# Design review: an antibody Fv against a Rhodospirillales PAS domain-containing protein

The binder covers a patch of this PAS domain-containing protein that runs from an acidic loop near the N-terminus, across several β-strands, to a loop near the C-terminus. All structures and binding outcomes here are in silico predictions, not measurements.

Target sequence: MVMAALEGIPDEVCTEVSFFCDYWQRLKGEAFLPSCATLDPLDFFVYLSRVFIAEGRTVDDLRIRLAGTTYRELYGFEITAKRIAELIPFEKRQDLLSSYARCLEEKKPVYEVSTMTWRERGSEVTYERILLPFGSAEQGVERILGFAQFYDSDGRKLFS

Starting Fv: VH: QVQLVQSGSELKKPGASVRISCKASGYTFTALPINWVRQAPGQGLEWMGWIKTNTGEPTYAQAFTGRFVFSLDTSVNTAYLQINSLEAGDTAVYYCARKVNPERKSLTYWGQGTLVTVSS VL: QSALTQPPSASGSPGQSVTISCTGTSSEIGDDNPVSWYQQHPGSAPKLIIYEDSRRRSGVPDRFSGSKSGNTASLTVSGLQAEDEADYYCSSYLGSNTFVFGGGTKLTVL

The predicted pose of the binder on its target:
Amino acid sequence: MVMAALEGIPDEVCTEVSFFCDYWQRLKGEAFLPSCATLDPLDFFVYLSRVFIAEGRTVDDLRIRLAGTTYRELYGFEITAKRIAELIPFEKRQDLLSSYARCLEEKKPVYEVSTMTWRERGSEVTYERILLPFGSAEQGVERILGFAQFYDSDGRKLFS
Amino acid sequence: QVQLVQSGSELKKPGASVRISCKASGYTFTALPINWVRQAPGQGLEWMGWIKTNTGEPTYAQAFTGRFVFSLDTSVNTAYLQINSLEAGDTAVYYCARKVNPERKSLTYWGQGTLVTVSS
Amino acid sequence: QSALTQPPSASGSPGQSVTISCTGTSSEIGDDNPVSWYQQHPGSAPKLIIYEDSRRRSGVPDRFSGSKSGNTASLTVSGLQAEDEADYYCSSYLGSNTFVFGGGTKLTVL
Repeated sequence: MVMAALEGIPDEVCTEVSFFCDYWQRLKGEAFLPSCATLDPLDFFVYLSRVFIAEGRTVDDLRIRLAGTTYRELYGFEITAKRIAELIPFEKRQDLLSSYARCLEEKKPVYEVSTMTWRERGSEVTYERILLPFGSAEQGVERILGFAQFYDSDGRKLFS
Repeated sequence: QVQLVQSGSELKKPGASVRISCKASGYTFTALPINWVRQAPGQGLEWMGWIKTNTGEPTYAQAFTGRFVFSLDTSVNTAYLQINSLEAGDTAVYYCARKVNPERKSLTYWGQGTLVTVSS
Repeated sequence: QSALTQPPSASGSPGQSVTISCTGTSSEIGDDNPVSWYQQHPGSAPKLIIYEDSRRRSGVPDRFSGSKSGNTASLTVSGLQAEDEADYYCSSYLGSNTFVFGGGTKLTVL
């Protein structure tokens, strides 16, 4: 099934990001936002290790409700229940929090290519990430479904 | 919006050096490498190599090992191409370019190009 | 380090179709070598139009299509229009962040 291109999302995103964009678009249909009730992790079980779900209505309120095992590997600890803001290094806070702010305010998917530290290895990895807003016209965005694909410095996929 | 903005055209004499800049914006500069591509007048595109923006490690295509030097200044999100000991055959437009992400195998974003003219 | 082989030129009248070939060795164009196509108008940077052999970027008219069979990739431009007059380059990904371009094809619309 070919879905319409999403504004601000490149055509050339990886296959998995494309899957999540199509998933979100199907759940949204004609609605203002796809409802949180339609978000079911079984719909993307093969990708769960690289998924996270954040809950909150403002950037300061966003907390991890669910995080796949890849995030424990990268951070070196379980991130569930942590605030998004406390997981981002101080020097990156302005840039990375703005992506979450755009997702919340514009109520549209946000795509980003950036880096993070793989703590146990002391190395940087590159990721491409899609943030997908869920909620309603009345409440605005209440959850963000996140998926990221990770790469080493040679562009090889990590955590498949 | 991703942008790669290159420095202006250069007119140089043989034997001089030139440094071309490619300033990136709209993304995390260290997340993706910068590629360099040459196009001599009336000729095709030549891939020159790439530089890892997280480490500064360059890789050169065989024809470009020697007088061509890739470098970075991450404090200003800029990649550089330096050409030493310029020859008339170095007259060309030089482009910087990058992929959309590490998985795709195409050059999606391009700078506008920098013309270097080498003449006596 | 040779370029992929493209015809130096191609032409057609408005409304016709033209196919530009791009041929390499089995190590240059095979199953694991995604091919891309770039359009370049005079004075402008190359623009990616086709990636992953046959996928068209948004905003590229559907009269542009790409395919790959064996060691040859093809770009077909149907319903030729004057604005399609440009240089066209294929590229192949060789692995390890390495690319090779074709020699280029000047497409003339008669």

Binder residues are marked HC (heavy chain) or LC (light chain) and numbered sequentially along each chain; unmarked residues belong to the target. Each mutant is built on and compared with the template, the best design so far.

## HC threonine 28 to phenylalanine, asparagine 54 to glutamine and proline 102 to isoleucine

This triple mutant versus the template, in predicted binding: a large advantage to the template. In CDR-H1, HC Thr28 hydrogen-bonds to Ser114, which phenylalanine's side chain cannot do. In CDR-H3, HC Pro102 rests against Thr126, Tyr151 and Gly155 and probably stiffens its loop, while HC Asn54 in CDR-H2 only grazes Ser153. The mutant has no reliable pose, and the three effects cannot be separated.

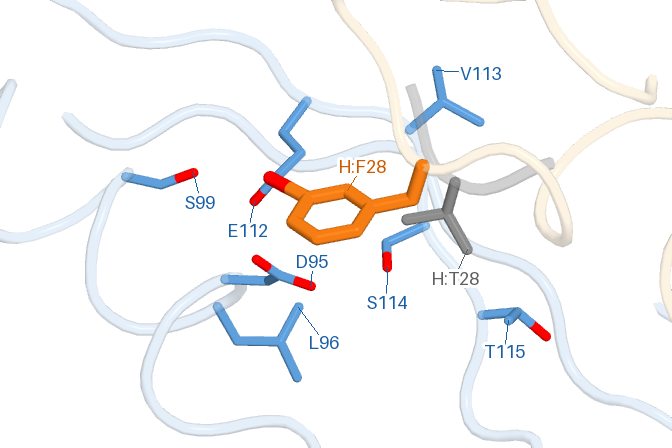
HC threonine 28 to phenylalanine near Val113, Ser114 and Thr115, with the old side chain gray, the new one orange and target residues blue. Dashes in these pictures mark polar contacts in a single prediction; some don't hold up in repeat predictions, and the text doesn't count them.

## HC leucine 32 to tyrosine, HC arginine 104 to lysine and LC serine 58 to glycine

Here three contact residues are mutated together, and predicted binding is greatly diminished. In the template, HC Leu32 lies against Val113, HC Arg104 hydrogen-bonds to the backbone of Glu12 and Val13, and LC Ser58 bonds to Asp11. No dependable complex emerges. Added bulk, the loss of arginine's branched donor group and the missing serine hydroxyl are all possible causes.

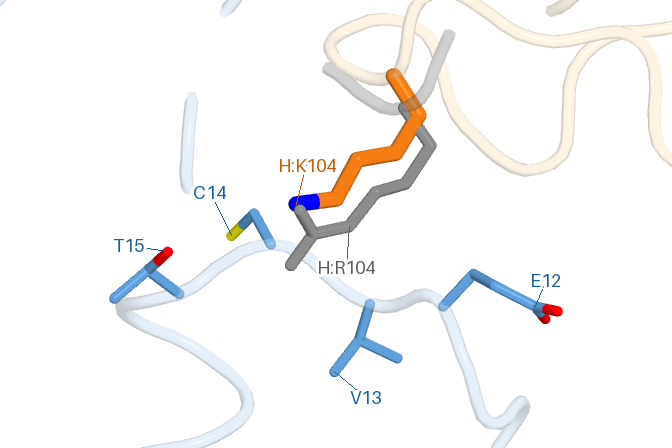
HC arginine 104 to lysine beside Glu12, Val13, Cys14 and Thr15.

## HC leucine 32 to phenylalanine and lysine 52 to arginine

This double mutant shows poorer predicted binding. HC Phe32 still meets Val113, and HC Arg52 preserves the salt bridge to Asp154. The losses lie elsewhere: the HC Ala31 backbone bond to Thr126, and the packing of HC Pro102 on Gly155 and HC Glu103 on Cys14. The larger side chains may shift the loops.

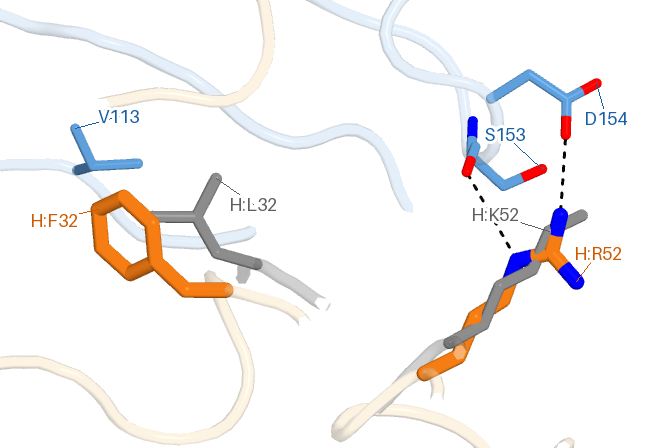
HC leucine 32 to phenylalanine and lysine 52 to arginine, with Val113, Ser153 and Asp154.

## HC leucine 32 to phenylalanine and LC tyrosine 51 to phenylalanine

Predicted affinity following these mutations turns out much lower. At framework position LC 51, phenylalanine packs against Asp11 and Glu12 but gives up tyrosine's hydrogen bond to the Asp11 backbone. The same HC contacts disappear as in the previous mutant, which suggests that the shared HC Phe32 disturbs them.

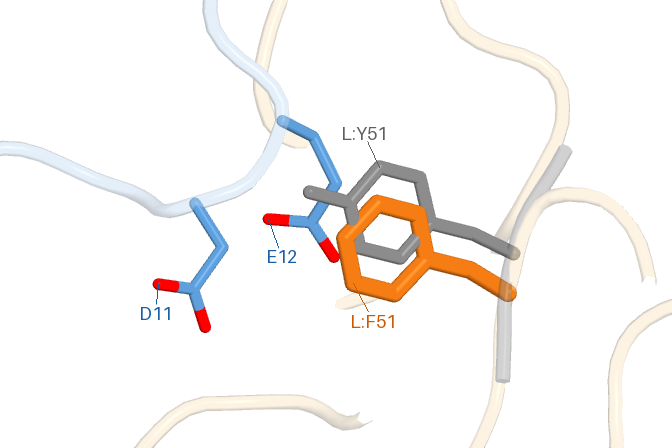
LC tyrosine 51 to phenylalanine next to Asp11 and Glu12.

## HC glutamate 103 to lysine, arginine 104 to histidine and threonine 108 to asparagine

These CDR-H3 mutations are evaluated together, and the computed call on binding is unfavorable. HC Glu103 sits close to acidic Glu16 and Glu128, but it also pairs with Lys157 and hydrogen-bonds to Tyr151. Lysine retains only the packing on Tyr151. HC His104 loses arginine's backbone bonds, and HC Asn108 bonds to Glu12 without threonine's packing. Any relief of repulsion seems outweighed by these combined losses.

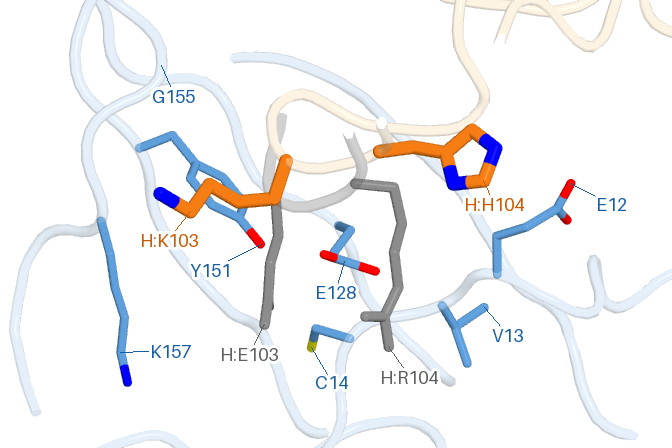
HC glutamate 103 to lysine and arginine 104 to histidine among Glu12, Val13, Tyr151 and Lys157.

## HC alanine 31 to lysine

HC Lys31 versus the template: modelled binding strongly favors the template. HC Ala31 tucks against Val113 and Ser114 while its backbone bonds to Thr126. With lysine, no credible pose is found. So close an approach to the strands probably leaves little room for a long side chain.

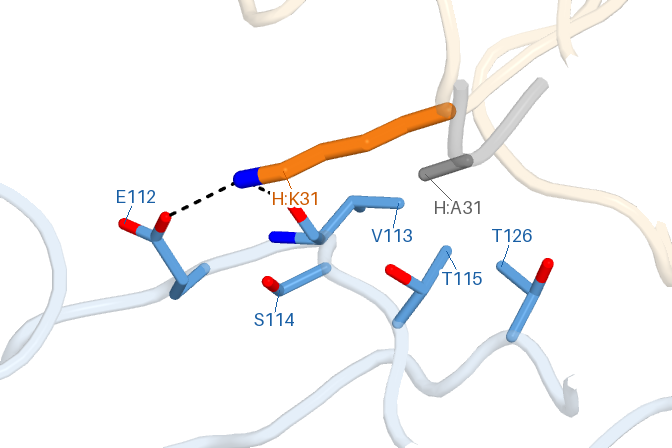
HC alanine 31 to lysine facing Val113, Ser114 and Thr126.

## LC tyrosine 51 to tryptophan and arginine 57 to lysine

Here two LC mutations are examined, and predicted binding is enhanced. LC Arg57 in CDR-L2 forms a salt bridge with Glu12 alone, whereas lysine pairs with and packs against both Asp11 and Glu12. LC Trp51 lays its broad ring against the same two residues. It lacks tyrosine's bond to the Asp11 backbone, so that bond appears dispensable in this combination. Neither mutation can be credited alone, and both enter the template.

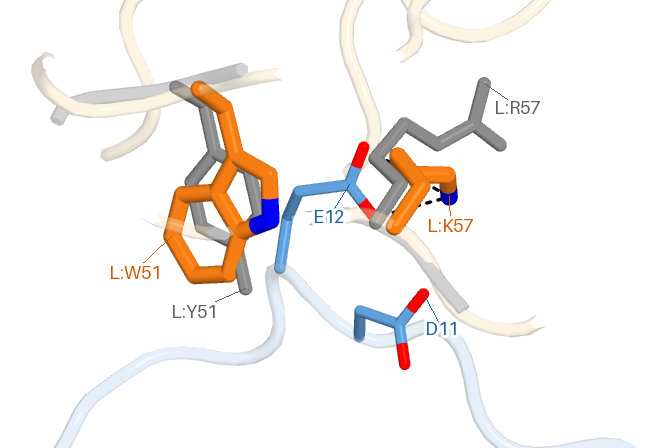
LC tyrosine 51 to tryptophan and arginine 57 to lysine beside Asp11 and Glu12.

## HC asparagine 54 to aspartate

The HC Asp54 mutant shows essentially unchanged predicted binding. Both residues merely brush Ser153, so the new charge seems to have little to act on. The template keeps asparagine.

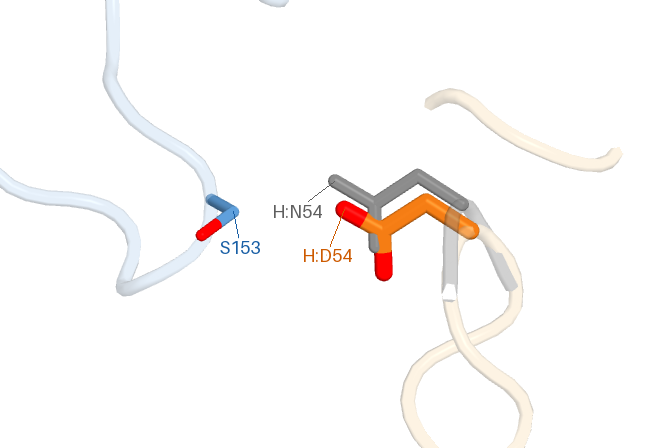
HC asparagine 54 to aspartate near Ser153.

## HC proline 33 to arginine, HC asparagine 54 to aspartate and LC phenylalanine 99 to tyrosine

Computed affinity following these three mutations turns out higher. HC Pro33 has no stable target contact, while arginine just reaches Ser153 and Asp154, bringing positive charge toward an acid. HC Asp54 and the unchanged HC Lys52 now both hydrogen-bond to Ser153. LC 99 in CDR-L3 makes no lasting contact either way. Because aspartate alone is neutral, the gain seems to need at least one partner, plausibly the arginine. All three are carried forward.

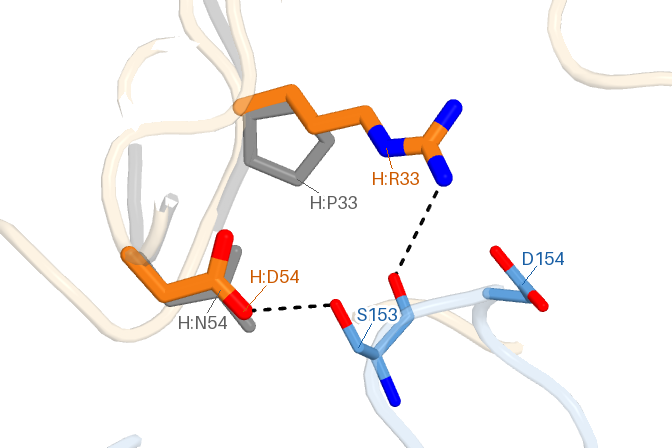
HC proline 33 to arginine and asparagine 54 to aspartate, with Ser153 and Asp154.

## HC asparagine 101 to glycine

HC Gly101 is evaluated for its effect on binding, and the predicted call is favorable. Asparagine hydrogen-bonds to Tyr111, Glu128 and the Glu12 backbone, whereas glycine only skims Tyr111 and Val113. HC Asp54 also loses its bond to Ser153, and HC Pro102 leaves Thr126 and Gly155. In exchange, HC Glu103 and HC Arg104 both gain hydrogen bonds to Thr15. Glycine's small size and flexibility may let CDR-H3 settle more comfortably. It joins the template.

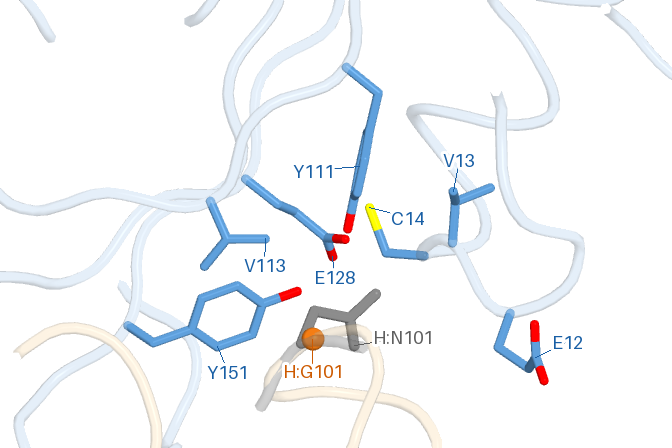
HC asparagine 101 to glycine among Glu12, Tyr111, Val113 and Glu128.

## HC alanine 31 to leucine and glutamate 103 to leucine

This double mutant versus the template, in predicted binding: the template leads by a wide margin. The mutant cannot be placed with confidence. Leucine may crowd the strands at HC 31, as suspected for lysine. At HC 103 it cannot reproduce glutamate's salt bridge to Lys157 or its side-chain hydrogen bonding to Thr15.

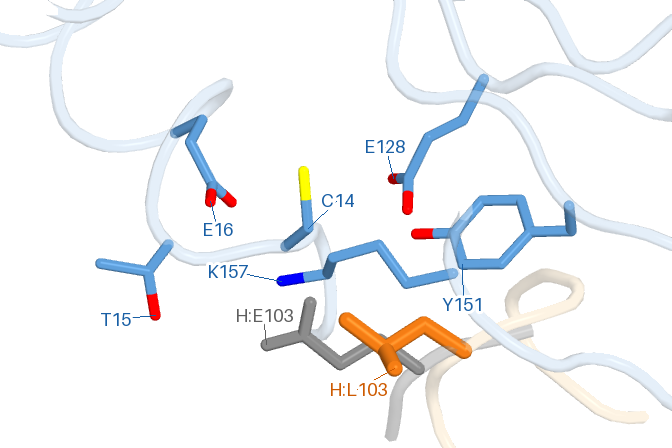
HC glutamate 103 to leucine near Cys14, Thr15, Tyr151 and Lys157.

## HC leucine 32 to valine, glycine 101 to aspartate and serine 106 to arginine

Here mutations in CDR-H1 and CDR-H3 are combined, and modelled binding is sharply diminished. With no trustworthy pose, explanations are tentative. Valine shortens the side chain that meets Val113, and aspartate brings negative charge near Glu128. HC Ser106 only grazes Glu12, and any attraction arginine offers there does not rescue the set.

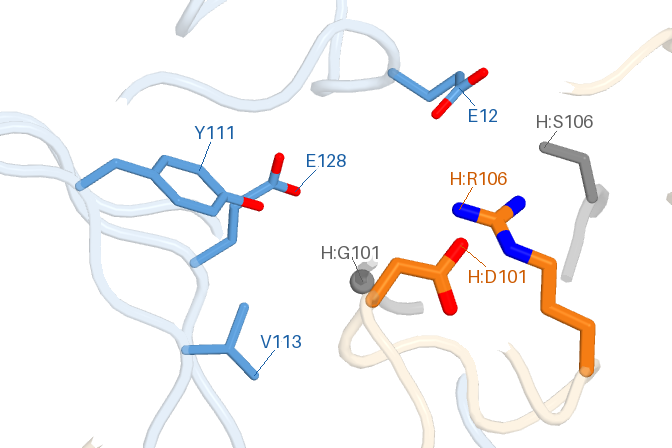
HC glycine 101 to aspartate and serine 106 to arginine, with Glu12, Tyr111 and Glu128.

## HC leucine 32 to methionine, arginine 104 to phenylalanine and tyrosine 109 to leucine

This mutant shows far poorer predicted binding. HC Met32 maintains contact with Val113, while HC Leu109 gives up a faint touch on Pro10. HC Phe104 still lies against Glu12 but loses arginine's bonds to Thr15 and the Val13 backbone, and HC Glu103 switches its hydrogen bonding from Thr15 to Tyr151. This weakened polar network is a likely contributor, though no mutation is isolated.

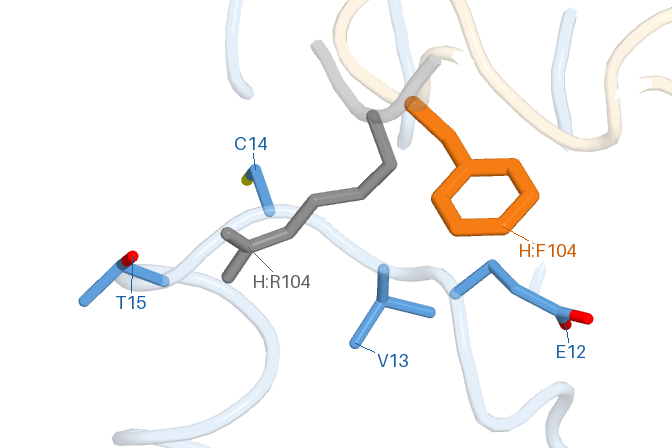
HC arginine 104 to phenylalanine beside Glu12, Val13 and Thr15.

## HC valine 100 to arginine, glycine 101 to lysine and serine 106 to glutamate

Predicted affinity following these mutations turns out far lower. HC Val100 nestles against Pro10, Glu12 and Tyr111 in the template, and the mutant yields no convincing pose. Two long basic side chains may overfill this region despite its acidity, and HC Glu106 could repel Glu12.

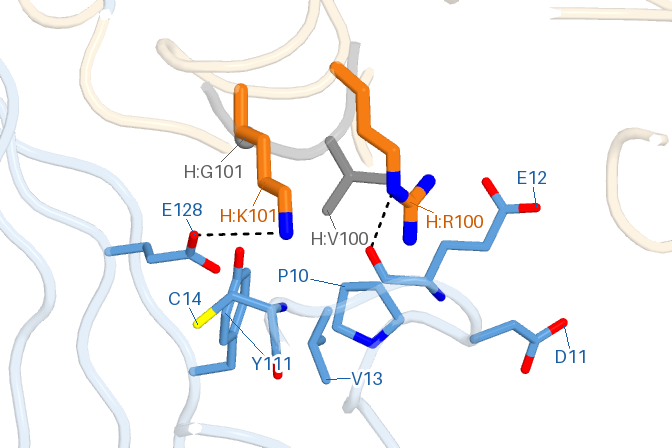
HC valine 100 to arginine and glycine 101 to lysine among Pro10, Glu12, Tyr111 and Glu128.

## HC valine 100 to lysine

HC Lys100 is evaluated alone, and the computed call on binding is strongly unfavorable. Valine's packing gives way to a complex with no settled pose. The site between Pro10 and Tyr111 appears to suit a compact nonpolar group more than a charged partner for Glu12, which also fits the mutant carrying arginine here.

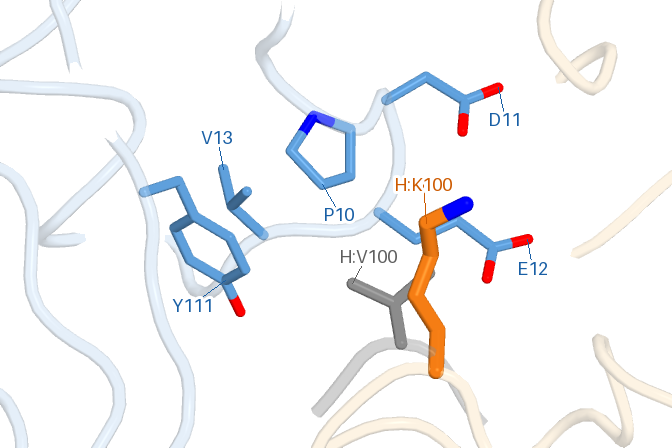
HC valine 100 to lysine near Pro10, Glu12 and Tyr111.

## HC glutamate 103 to aspartate

HC Asp103 versus the template, in predicted binding: roughly a tie. The shorter acid keeps the Lys157 salt bridge and the packing on Cys14 and Tyr151. It loses the bonds to Thr15 but no longer sits close to Glu16 and Glu128, and these effects may cancel. Glutamate stays.

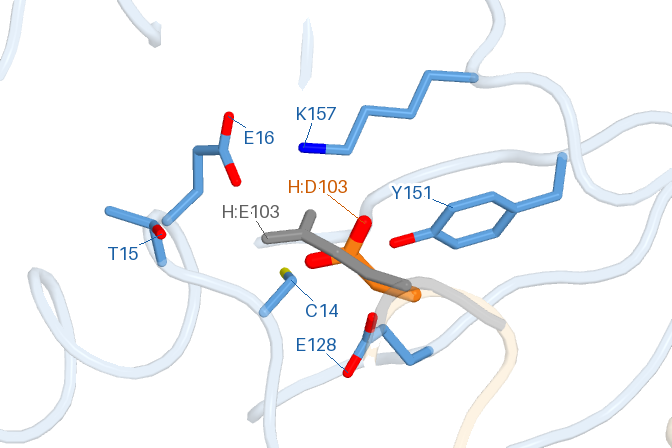
HC glutamate 103 to aspartate among Thr15, Glu16, Glu128 and Lys157.

## HC glycine 101 to leucine and tyrosine 109 to tryptophan

Here two CDR-H3 side chains are enlarged, and predicted binding is greatly diminished. The template residues touch the target only lightly, HC Gly101 at Tyr111 and Val113 and HC Tyr109 at Pro10. No reliable pose remains to explain the drop, although either substitution could distort the loop.

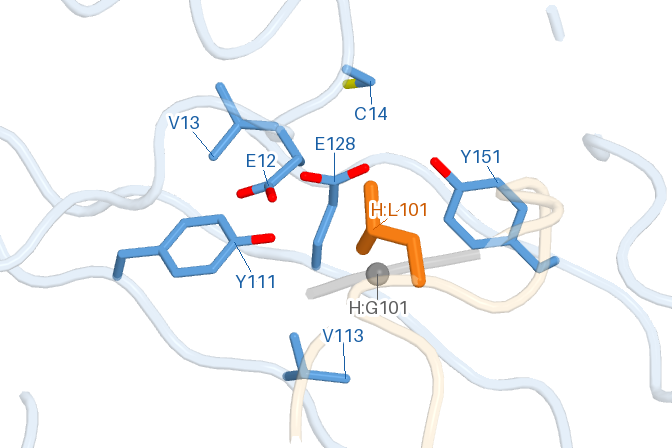
HC glycine 101 to leucine near Tyr111, Val113 and Glu128.

## The resulting design and the target's preferences

Best design: VH: QVQLVQSGSELKKPGASVRISCKASGYTFTALRINWVRQAPGQGLEWMGWIKTDTGEPTYAQAFTGRFVFSLDTSVNTAYLQINSLEAGDTAVYYCARKVGPERKSLTYWGQGTLVTVSS VL: QSALTQPPSASGSPGQSVTISCTGTSSEIGDDNPVSWYQQHPGSAPKLIIWEDSRRKSGVPDRFSGSKSGNTASLTVSGLQAEDEADYYCSSYLGSNTYVFGGGTKLTVL

It carries HC Arg33, HC Asp54, HC Gly101, LC Trp51, LC Lys57 and LC Tyr99. Its interface is modelled with confidence, and its predicted binding is far better than that of the starting Fv. In this complex, HC Arg33 forms a salt bridge with Asp154 and a hydrogen bond to the Ser153 backbone.

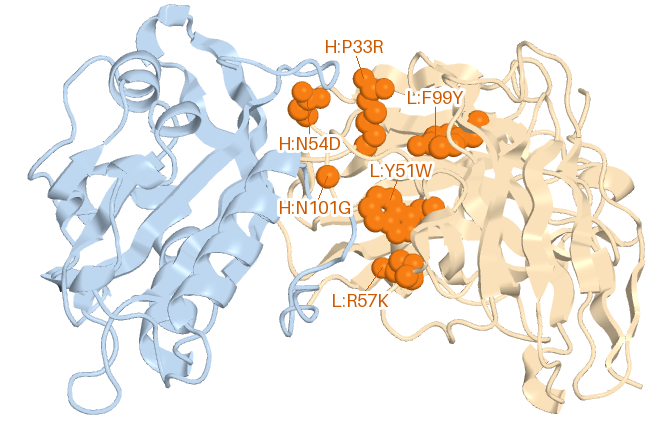
The final complex, with the target pale blue, the binder pale orange and side chains that differ from the start as orange spheres.

At the acidic Asp11 and Glu12 loop, the predictions favor the aromatic LC Trp51 together with the basic LC Lys57, supported by hydrogen bonds from LC Ser58 and HC Thr108. At Asp154 they favor basic partners, here HC Arg33 and HC Lys52. Along the strands, the preferred design keeps a hydroxyl at HC 28, a small alanine at HC 31 and leucine at HC 32.

In CDR-H3, the predictions favor compact, nonpolar valine at HC 100 and glycine at HC 101, with HC Pro102 against Tyr151. Either acid can serve at HC 103 opposite Lys157, and HC Arg104 supplies hydrogen bonds to Val13 and Thr15.

They argue most directly against lysine at HC 31 or HC 100. Replacing HC Leu32, HC Arg104 or the acid at HC 103, or swapping HC Gly101 for aspartate, lysine or leucine, also fares poorly, though only in combinations. On this acidic surface, positive charge appears to help where it has room to reach a carboxylate without displacing close packing.